# Designing a nanobody against YafQ

A tyrosine on a helix of YafQ, a bacterial mRNA interferase, presents its ring to the CDR1 loop of the starting nanobody.

Target: MLIIQTTKQFEKDYKKIFKSGQKDMEKIKKIMTQLANSEQLEEKHRDHILIGNHIGRRECHIESDWLLIYRFIDEDKIRFERTGSHSELFS

Starting nanobody: QVQLVESGGGLVQAGGSLRLSCAASGFLFDIYNMAWYRQAPGKEREWVAAINLGGYSTRYADSVKGRFTISRDNAKNTVYLQMNSLKPEDTAVYYCNVVIQRTRTTGYRYWGQGTQVTVSA

Co-folded model of the target and the binder:
């Protein structure tokens, strides 16, 4: 079980989605739990490493336009950095 | 502000059971691991149990394995400690704990004020 870190921006992202009432937050919590337990995600979540200006960051899909951006820190931590739509995270 | 408020402590005879609650507020409870610690008079605070944000991965100190169960209810922002087969050695103040880490280099440990558990022979 990895030590969980979050960024301030992740917490803002999470609150925004929660307050919208438009998303099932159990989906993102399940994925975060699997990642923190070093479990492999199902292929439909398209978990992959980001390149370029995002060195060390990973992306997975909670839904097709609902992303989770994270990274592994050292051998014992996971940091959740962003969550939201493509346009929110990459524009 | 981060607040943790423990309740459910009391006096119980050996072999009895008690359920502790920790009401949490001031942070995104759903996305953090939670833990219970205890401190007996004259001793250092010791870890008792932990539960991950998903609620299905739990860990216990050897001294309480098989007797204590940690759980959480994310709808109520509450973590629980079910204590069965209590022994006089379980007598302590029990504390709820969360580590909120927002940078690589710093983490903040938050504690409640504690709830007293006393197990009589």
């Amino acid at each position: 079980m990895l030590i969980i870190q979050t960024t301030k921006q992740f917490e803002k992202d999470y609150k925004k989605i929660f307050k919208s009432g438009q998303k099932d937050m159990e989906k993102i919590k399940k994925i975060m739990t699997q990642l923190a337990n070093s479990e492999q995600l199902e292929e439909k979540h398209r978990d992959h490493i980001l390149i370029g200006n995002h060195i060390g960051r990973r992306e997975c899909h909670i839904e097709s336009d609902w992303l989770l951006i994270y990274r592994f820190i050292d051998e014992d931590k996971i940091r959740f950095e962003r969550t939201g739509s493509h346009s929110e995270l990459f524009s | 502000q981060v607040q943790l408020v423990e309740s459910g402590g009391g006096l119980v005879q050996a072999g009895g059971s008690l359920r502790l609650s920790c009401a949490a507020s001031g942070f995104l409870f759903d996305i953090y691991n939670m833990a219970w610690y205890r401190q007996a008079p004259g001793k250092e605070r010791e870890w008792v149990a932990a539960i991950n944000l998903g609620g299905y991965s739990t860990r216990y100190a050897d001294s309480v394995k098989g007797r204590f169960t940690i759980s959480r209810d994310n709808a109520k922002n509450t973590v629980y400690l079910q204590m069965n087969s209590l022994k006089p050695e379980d007598t302590a103040v029990y504390y709820c704990n969360v580590v909120i880490q927002r940078t690589r280099t710093t983490g903040y440990r938050y504690w409640g004020q504690g709830t007293q558990v006393t197990v009589s022979a």

All structures and outcomes here come from computer prediction, and none has been tested experimentally. Nanobody residues are numbered sequentially, without an antibody scheme. Each variant is built from and compared with the working design, the best so far.

## The helical face and the strands

Q: Binder Tyr56 in CDR2 rests on target Thr33. What does Y56H do?

A: Predicted stability is essentially unchanged, and Tyr56 stays. Histidine makes no steady target contact, suggesting that the lost packing matters little in this design.

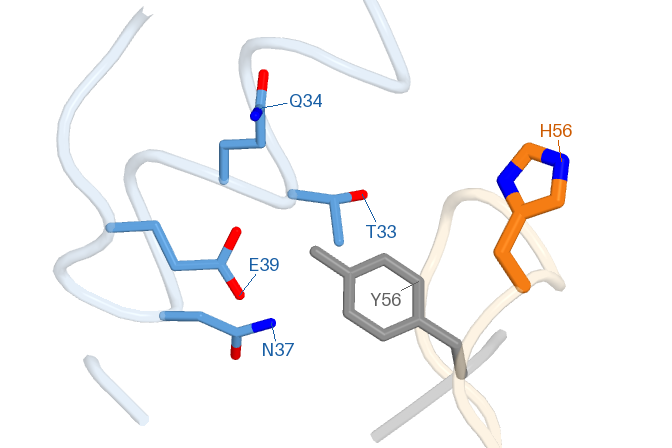
Y56H near target Thr33 and Asn37, with the old side chain gray, the new one orange and target residues blue. The close-ups each come from a single predicted structure, whose polar contacts are dashed; the text goes by what most predictions agree on, which may be fewer bonds.

Q: Binder Gln101 in CDR3 packs against target Gln5 and pairs its backbone with Thr6. How does Q101E fare?

A: It is predicted to stabilize the complex and is kept. Glutamate preserves those contacts, hydrogen-bonds to Gln5 and forms a salt bridge with target Lys77, probably the advantage of its charge.

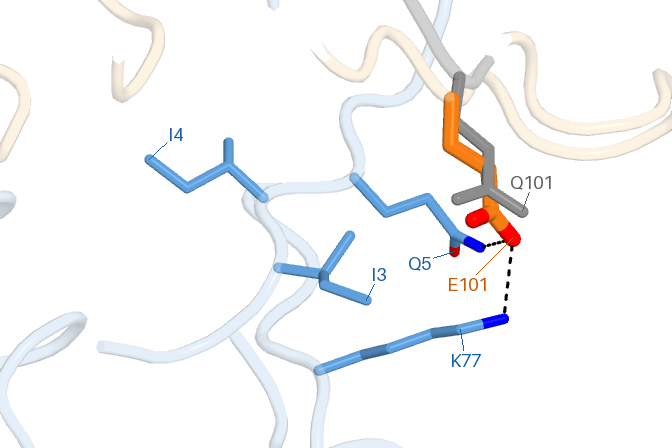
Q101E with target Gln5 and Lys77.

Q: Binder Leu28 lies against target Glu11 and Lys15, while binder Arg102 forms a salt bridge with Glu11. What follows from L28T with R102K?

A: A much weaker binder is expected, so both are dropped. No reliable pose emerges, and their effects cannot be separated.

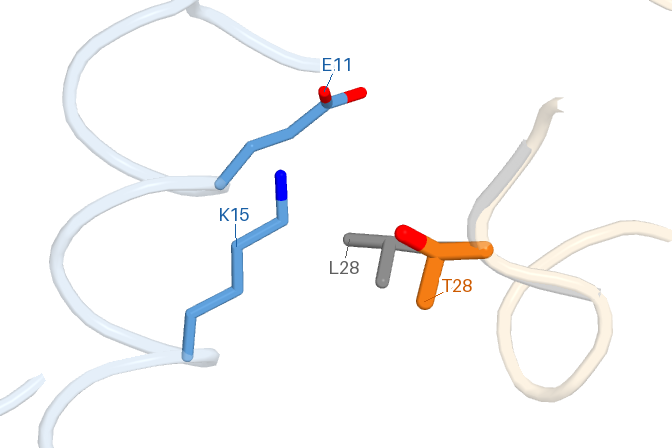
L28T with target Glu11 and Lys15.

Q: Binder Leu53 in CDR2 nestles among target Ile4, Lys29, Met32 and Thr33. What about L53I?

A: This is predicted to destabilize the complex, and leucine remains. Isoleucine loses the Lys29 contact here. Branching nearer the backbone may suit this largely nonpolar patch less well.

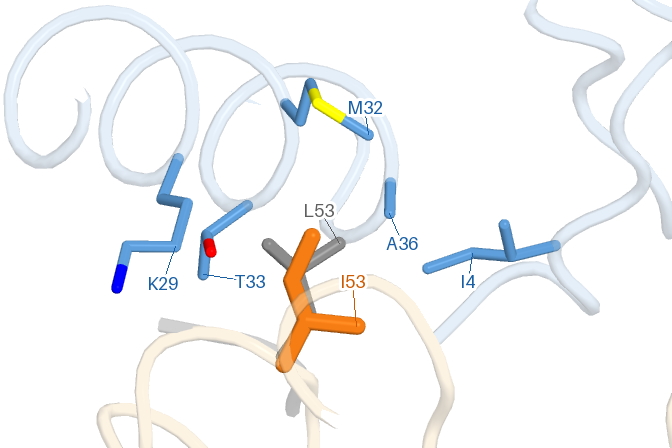
L53I among target Ile4, Lys29, Met32 and Thr33.

Q: Binder Ser57 only grazes target Met1 and Asn37. What happens when S57G accompanies L53R, which replaces that same leucine?

A: The pair is predicted to destabilize the complex greatly and is discarded. The pose is uncertain. Placing a charge among nonpolar groups could be costly, as could glycine's flexibility.

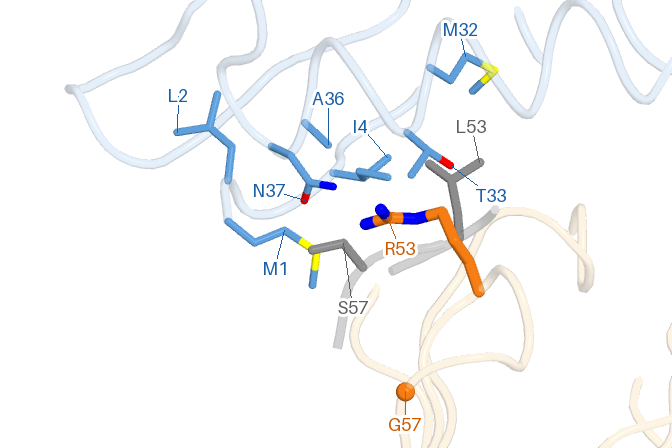
L53R and S57G near target Ile4, Met32 and Asn37.

## Around Lys29, Glu39 and Lys77

Q: Binder Asp30 in CDR1 forms a salt bridge with target Lys29, and binder Ser57 makes little contact. What do D30E and S57R do together?

A: The variant is expected to be a much stronger binder and becomes the working design. The longer Glu30 keeps the bridge while packing against and hydrogen-bonding to target Tyr14. Arg57 reaches target Glu39 for a new salt bridge. Either or both could explain the gain.

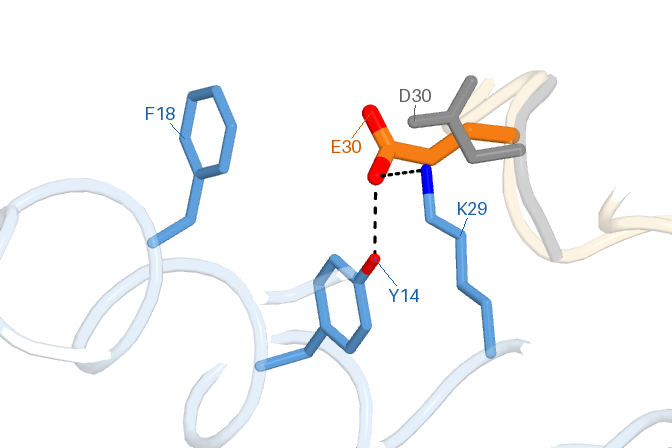
D30E with target Tyr14, Phe18 and Lys29.

Q: Binder Arg57 now pairs with target Glu39. What is the effect of R57F?

A: Strong destabilization is predicted, so arginine stays. Phenylalanine packs against target Thr33, Asn37 and Glu39, but packing apparently cannot replace the charge pair.

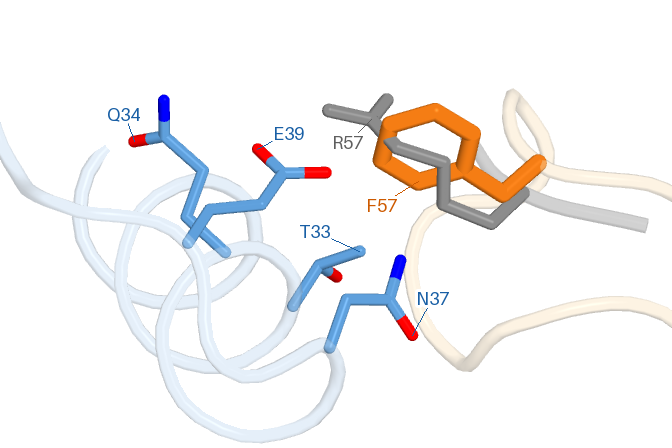
R57F with target Thr33, Asn37 and Glu39.

Q: Binder Leu53 touches target Lys29 and Met32, and binder Arg57 bridges to Glu39. How do L53Y and R57S fare together?

A: They are expected to give a far weaker binder and are dropped. The model finds no dependable pose. Serine cannot form the salt bridge and tyrosine may crowd the patch, but neither is tested alone.

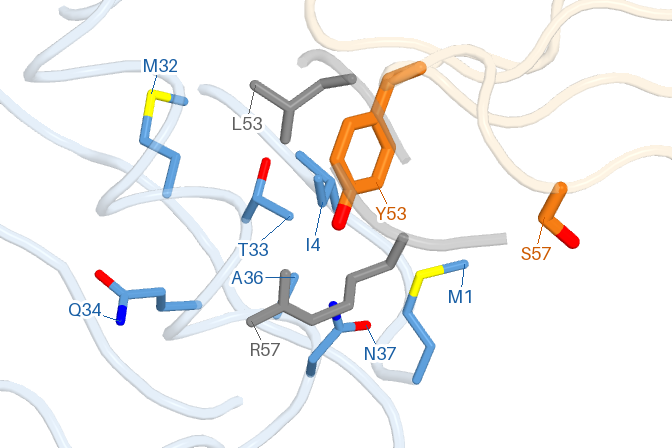
L53Y and R57S near target Ile4, Met32 and Asn37.

Q: Binder Glu101 bonds to target Gln5, Thr6 and Lys77. What does the reversal E101Q do in this newer design?

A: It is predicted to destabilize the complex sharply, and Glu101 is retained. Backbone pairing survives, but the Gln5 hydrogen bond and Lys77 salt bridge disappear. For a side chain of this shape, charge appears to help.

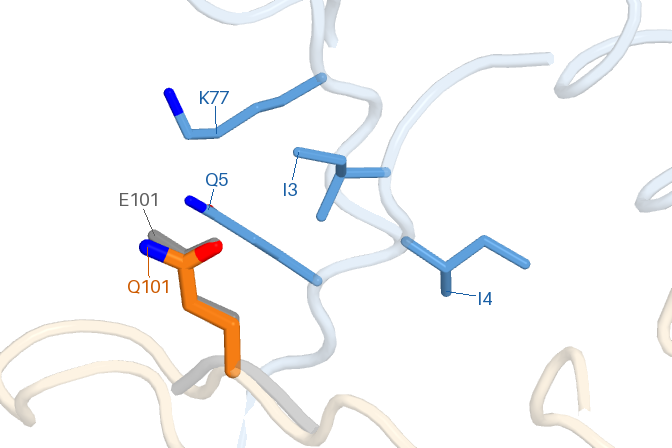
E101Q with target Gln5 and Lys77.

Q: Binder Asn52 touches target Met1 and Thr33 and hydrogen-bonds to Asn37, while binder Leu53 lies on Lys29 and Met32. What comes of N52Y with L53I?

A: A much weaker binder is expected, and neither is kept. Both positions hold their contacts and add others, so these do not explain the result. Elsewhere, binder Tyr32, Asn33 and Ala50 lose contacts near the target's N-terminus, perhaps reflecting a shifted fit.

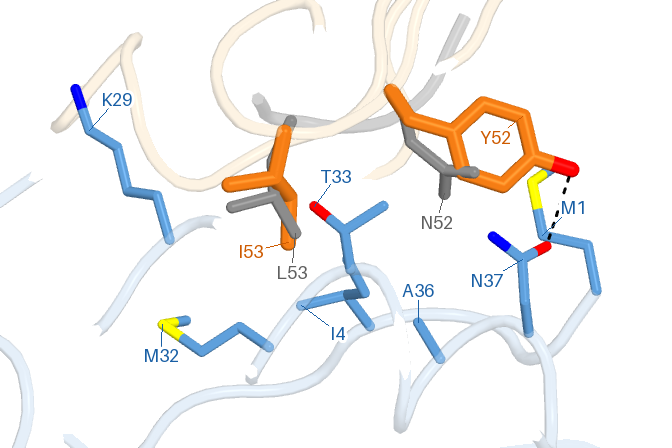
N52Y and L53I near target Ile4, Met32, Thr33 and Asn37.

## Glu11 and the N-terminal strand

Q: Binder Tyr32 in CDR1 packs against target Ile4 and Thr6 and hydrogen-bonds to Thr6 and Glu11. What does Y32R do?

A: Arginine is predicted to stabilize the complex and is adopted. It keeps a hydrogen bond to Thr6, adds one to the Ile4 backbone and forms a salt bridge with Glu11. Binder Thr103 also gains backbone pairing with Thr6. A long, positive hydrogen-bond donor seems well suited between strand and helix.

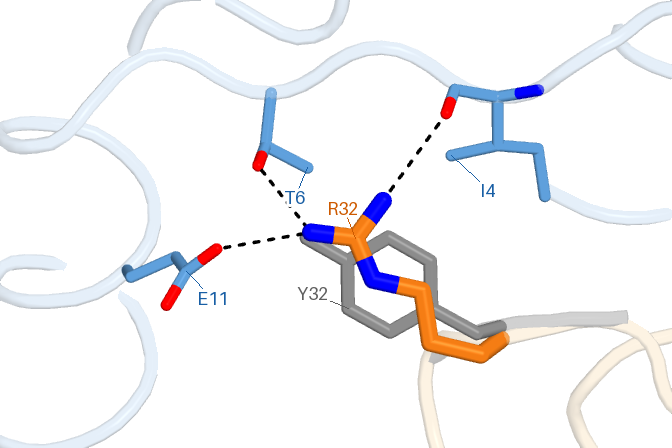
Y32R with target Ile4, Thr6 and Glu11.

Q: Binder Leu28 contacts target Lys15, and binder Asn33 contacts Met1. What about L28Y with N33K?

A: The prediction is a greatly destabilized complex, so both are rejected. Without a trustworthy pose, the cause remains unclear.

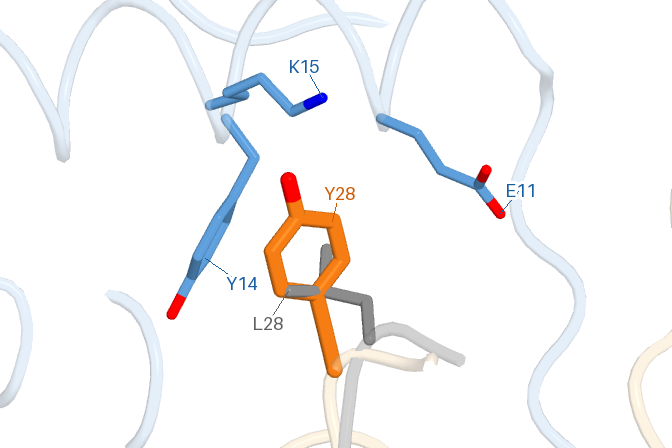
L28Y with target Glu11, Tyr14 and Lys15.

Q: Binder Asn33 rests on target Met1, and binder Glu101 engages Gln5, Thr6 and Lys77. How does N33D with E101S fare?

A: This variant is expected to be a stronger binder, and both substitutions carry forward. Ser101 keeps the Gln5 hydrogen bond and Thr6 backbone pairing but gives up the salt bridge. Asp33 only brushes target Met1, Leu2 and Ile4. The contacts do not explain the gain, though the Lys77 bridge seems dispensable in this combination.

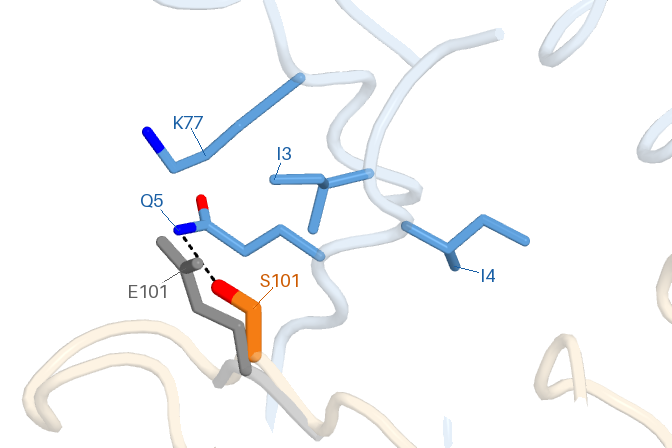
E101S with target Gln5 and Lys77.

## The helices and adjoining loops

Q: Binder Tyr56 now hydrogen-bonds to target Glu26 and lies across Lys29, Lys30 and Thr33. What does Y56R do?

A: It is predicted to destabilize the complex, so tyrosine stays. Arginine retains only the Lys30 contact. The ring probably contributes more than it did at the start, and a positive charge may sit poorly beside the lysines.

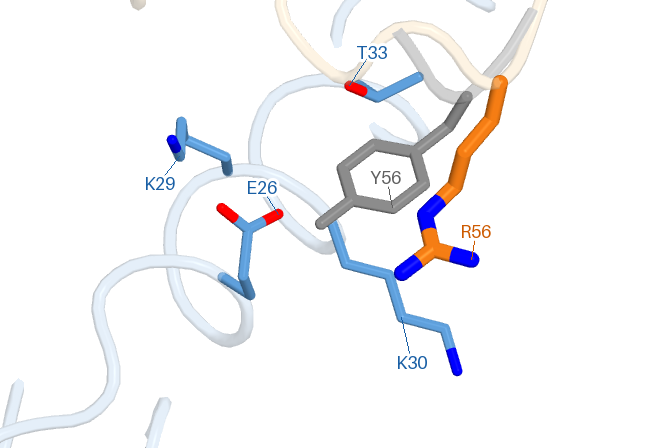
Y56R with target Glu26, Lys29, Lys30 and Thr33.

Q: Binder Leu28 and Ile31 both pack against target Tyr14, and Ile31 also touches Met32. What follows from L28T with I31V?

A: A far weaker binder is expected, and the pair is set aside. No convincing pose is found. Shrinking both side chains may leave this hydrophobic surface poorly covered.

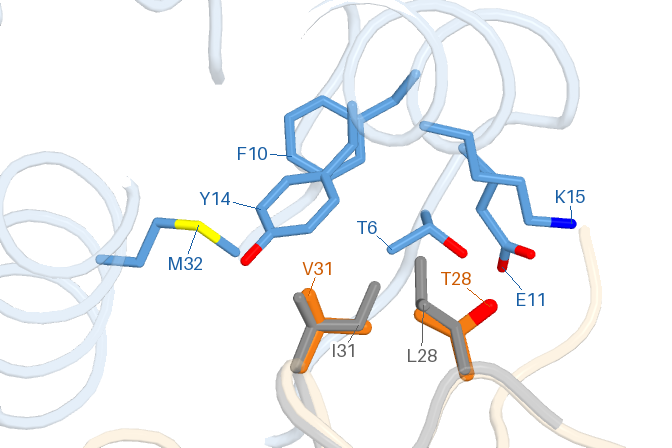
L28T and I31V near target Phe10, Tyr14 and Met32.

Q: Binder Arg57 pairs with target Glu39, and binder Arg59 leans on Met1. What do R57Q and R59I do?

A: Together they are predicted to destabilize the complex severely, and both arginines remain. The pose is unresolved. Losing the Glu39 charge pair is a plausible cause, though R59I may contribute.

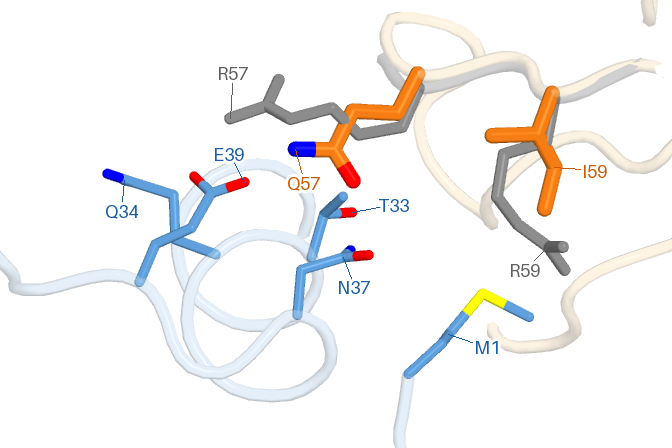
R57Q and R59I near target Met1, Asn37 and Glu39.

## What YafQ wants from a binder

The best design carries D30E, Y32R, N33D, S57R and Q101S. It has a confidently modelled interface and is expected to be a much stronger binder than the starting nanobody.

Final nanobody: QVQLVESGGGLVQAGGSLRLSCAASGFLFEIRDMAWYRQAPGKEREWVAAINLGGYRTRYADSVKGRFTISRDNAKNTVYLQMNSLKPEDTAVYYCNVVISRTRTTGYRYWGQGTQVTVSA

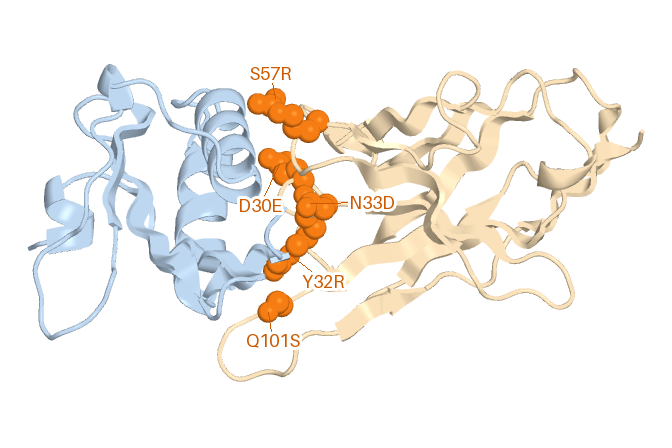
The final complex, with the target pale blue, the binder pale orange and side chains that differ from the start as orange spheres.

The predictions favor a hydrophobic center bordered by matched charges. Binder Leu28, Ile31 and Leu53 cover target Tyr14, Met32 and Ile4, while Tyr56 lies along the helix bearing Lys29. Arginine is favored at binder position 57, facing target Glu39, and at 32, joining Arg102 against Glu11. Binder Glu30 reaches both Tyr14 and Lys29, though its benefit is never isolated.

Binder positions 101 and 103 pair their backbones with target Thr6. At 101, the favored side chains hydrogen-bond to Gln5: glutamate, or serine when accompanied by Asp33.

The predictions argue against phenylalanine at 57, glutamine at 101, isoleucine at 53 and arginine at 56. Other replacements at 28, 31, 52 and 53 fare poorly only in pairs, so those warnings are less certain.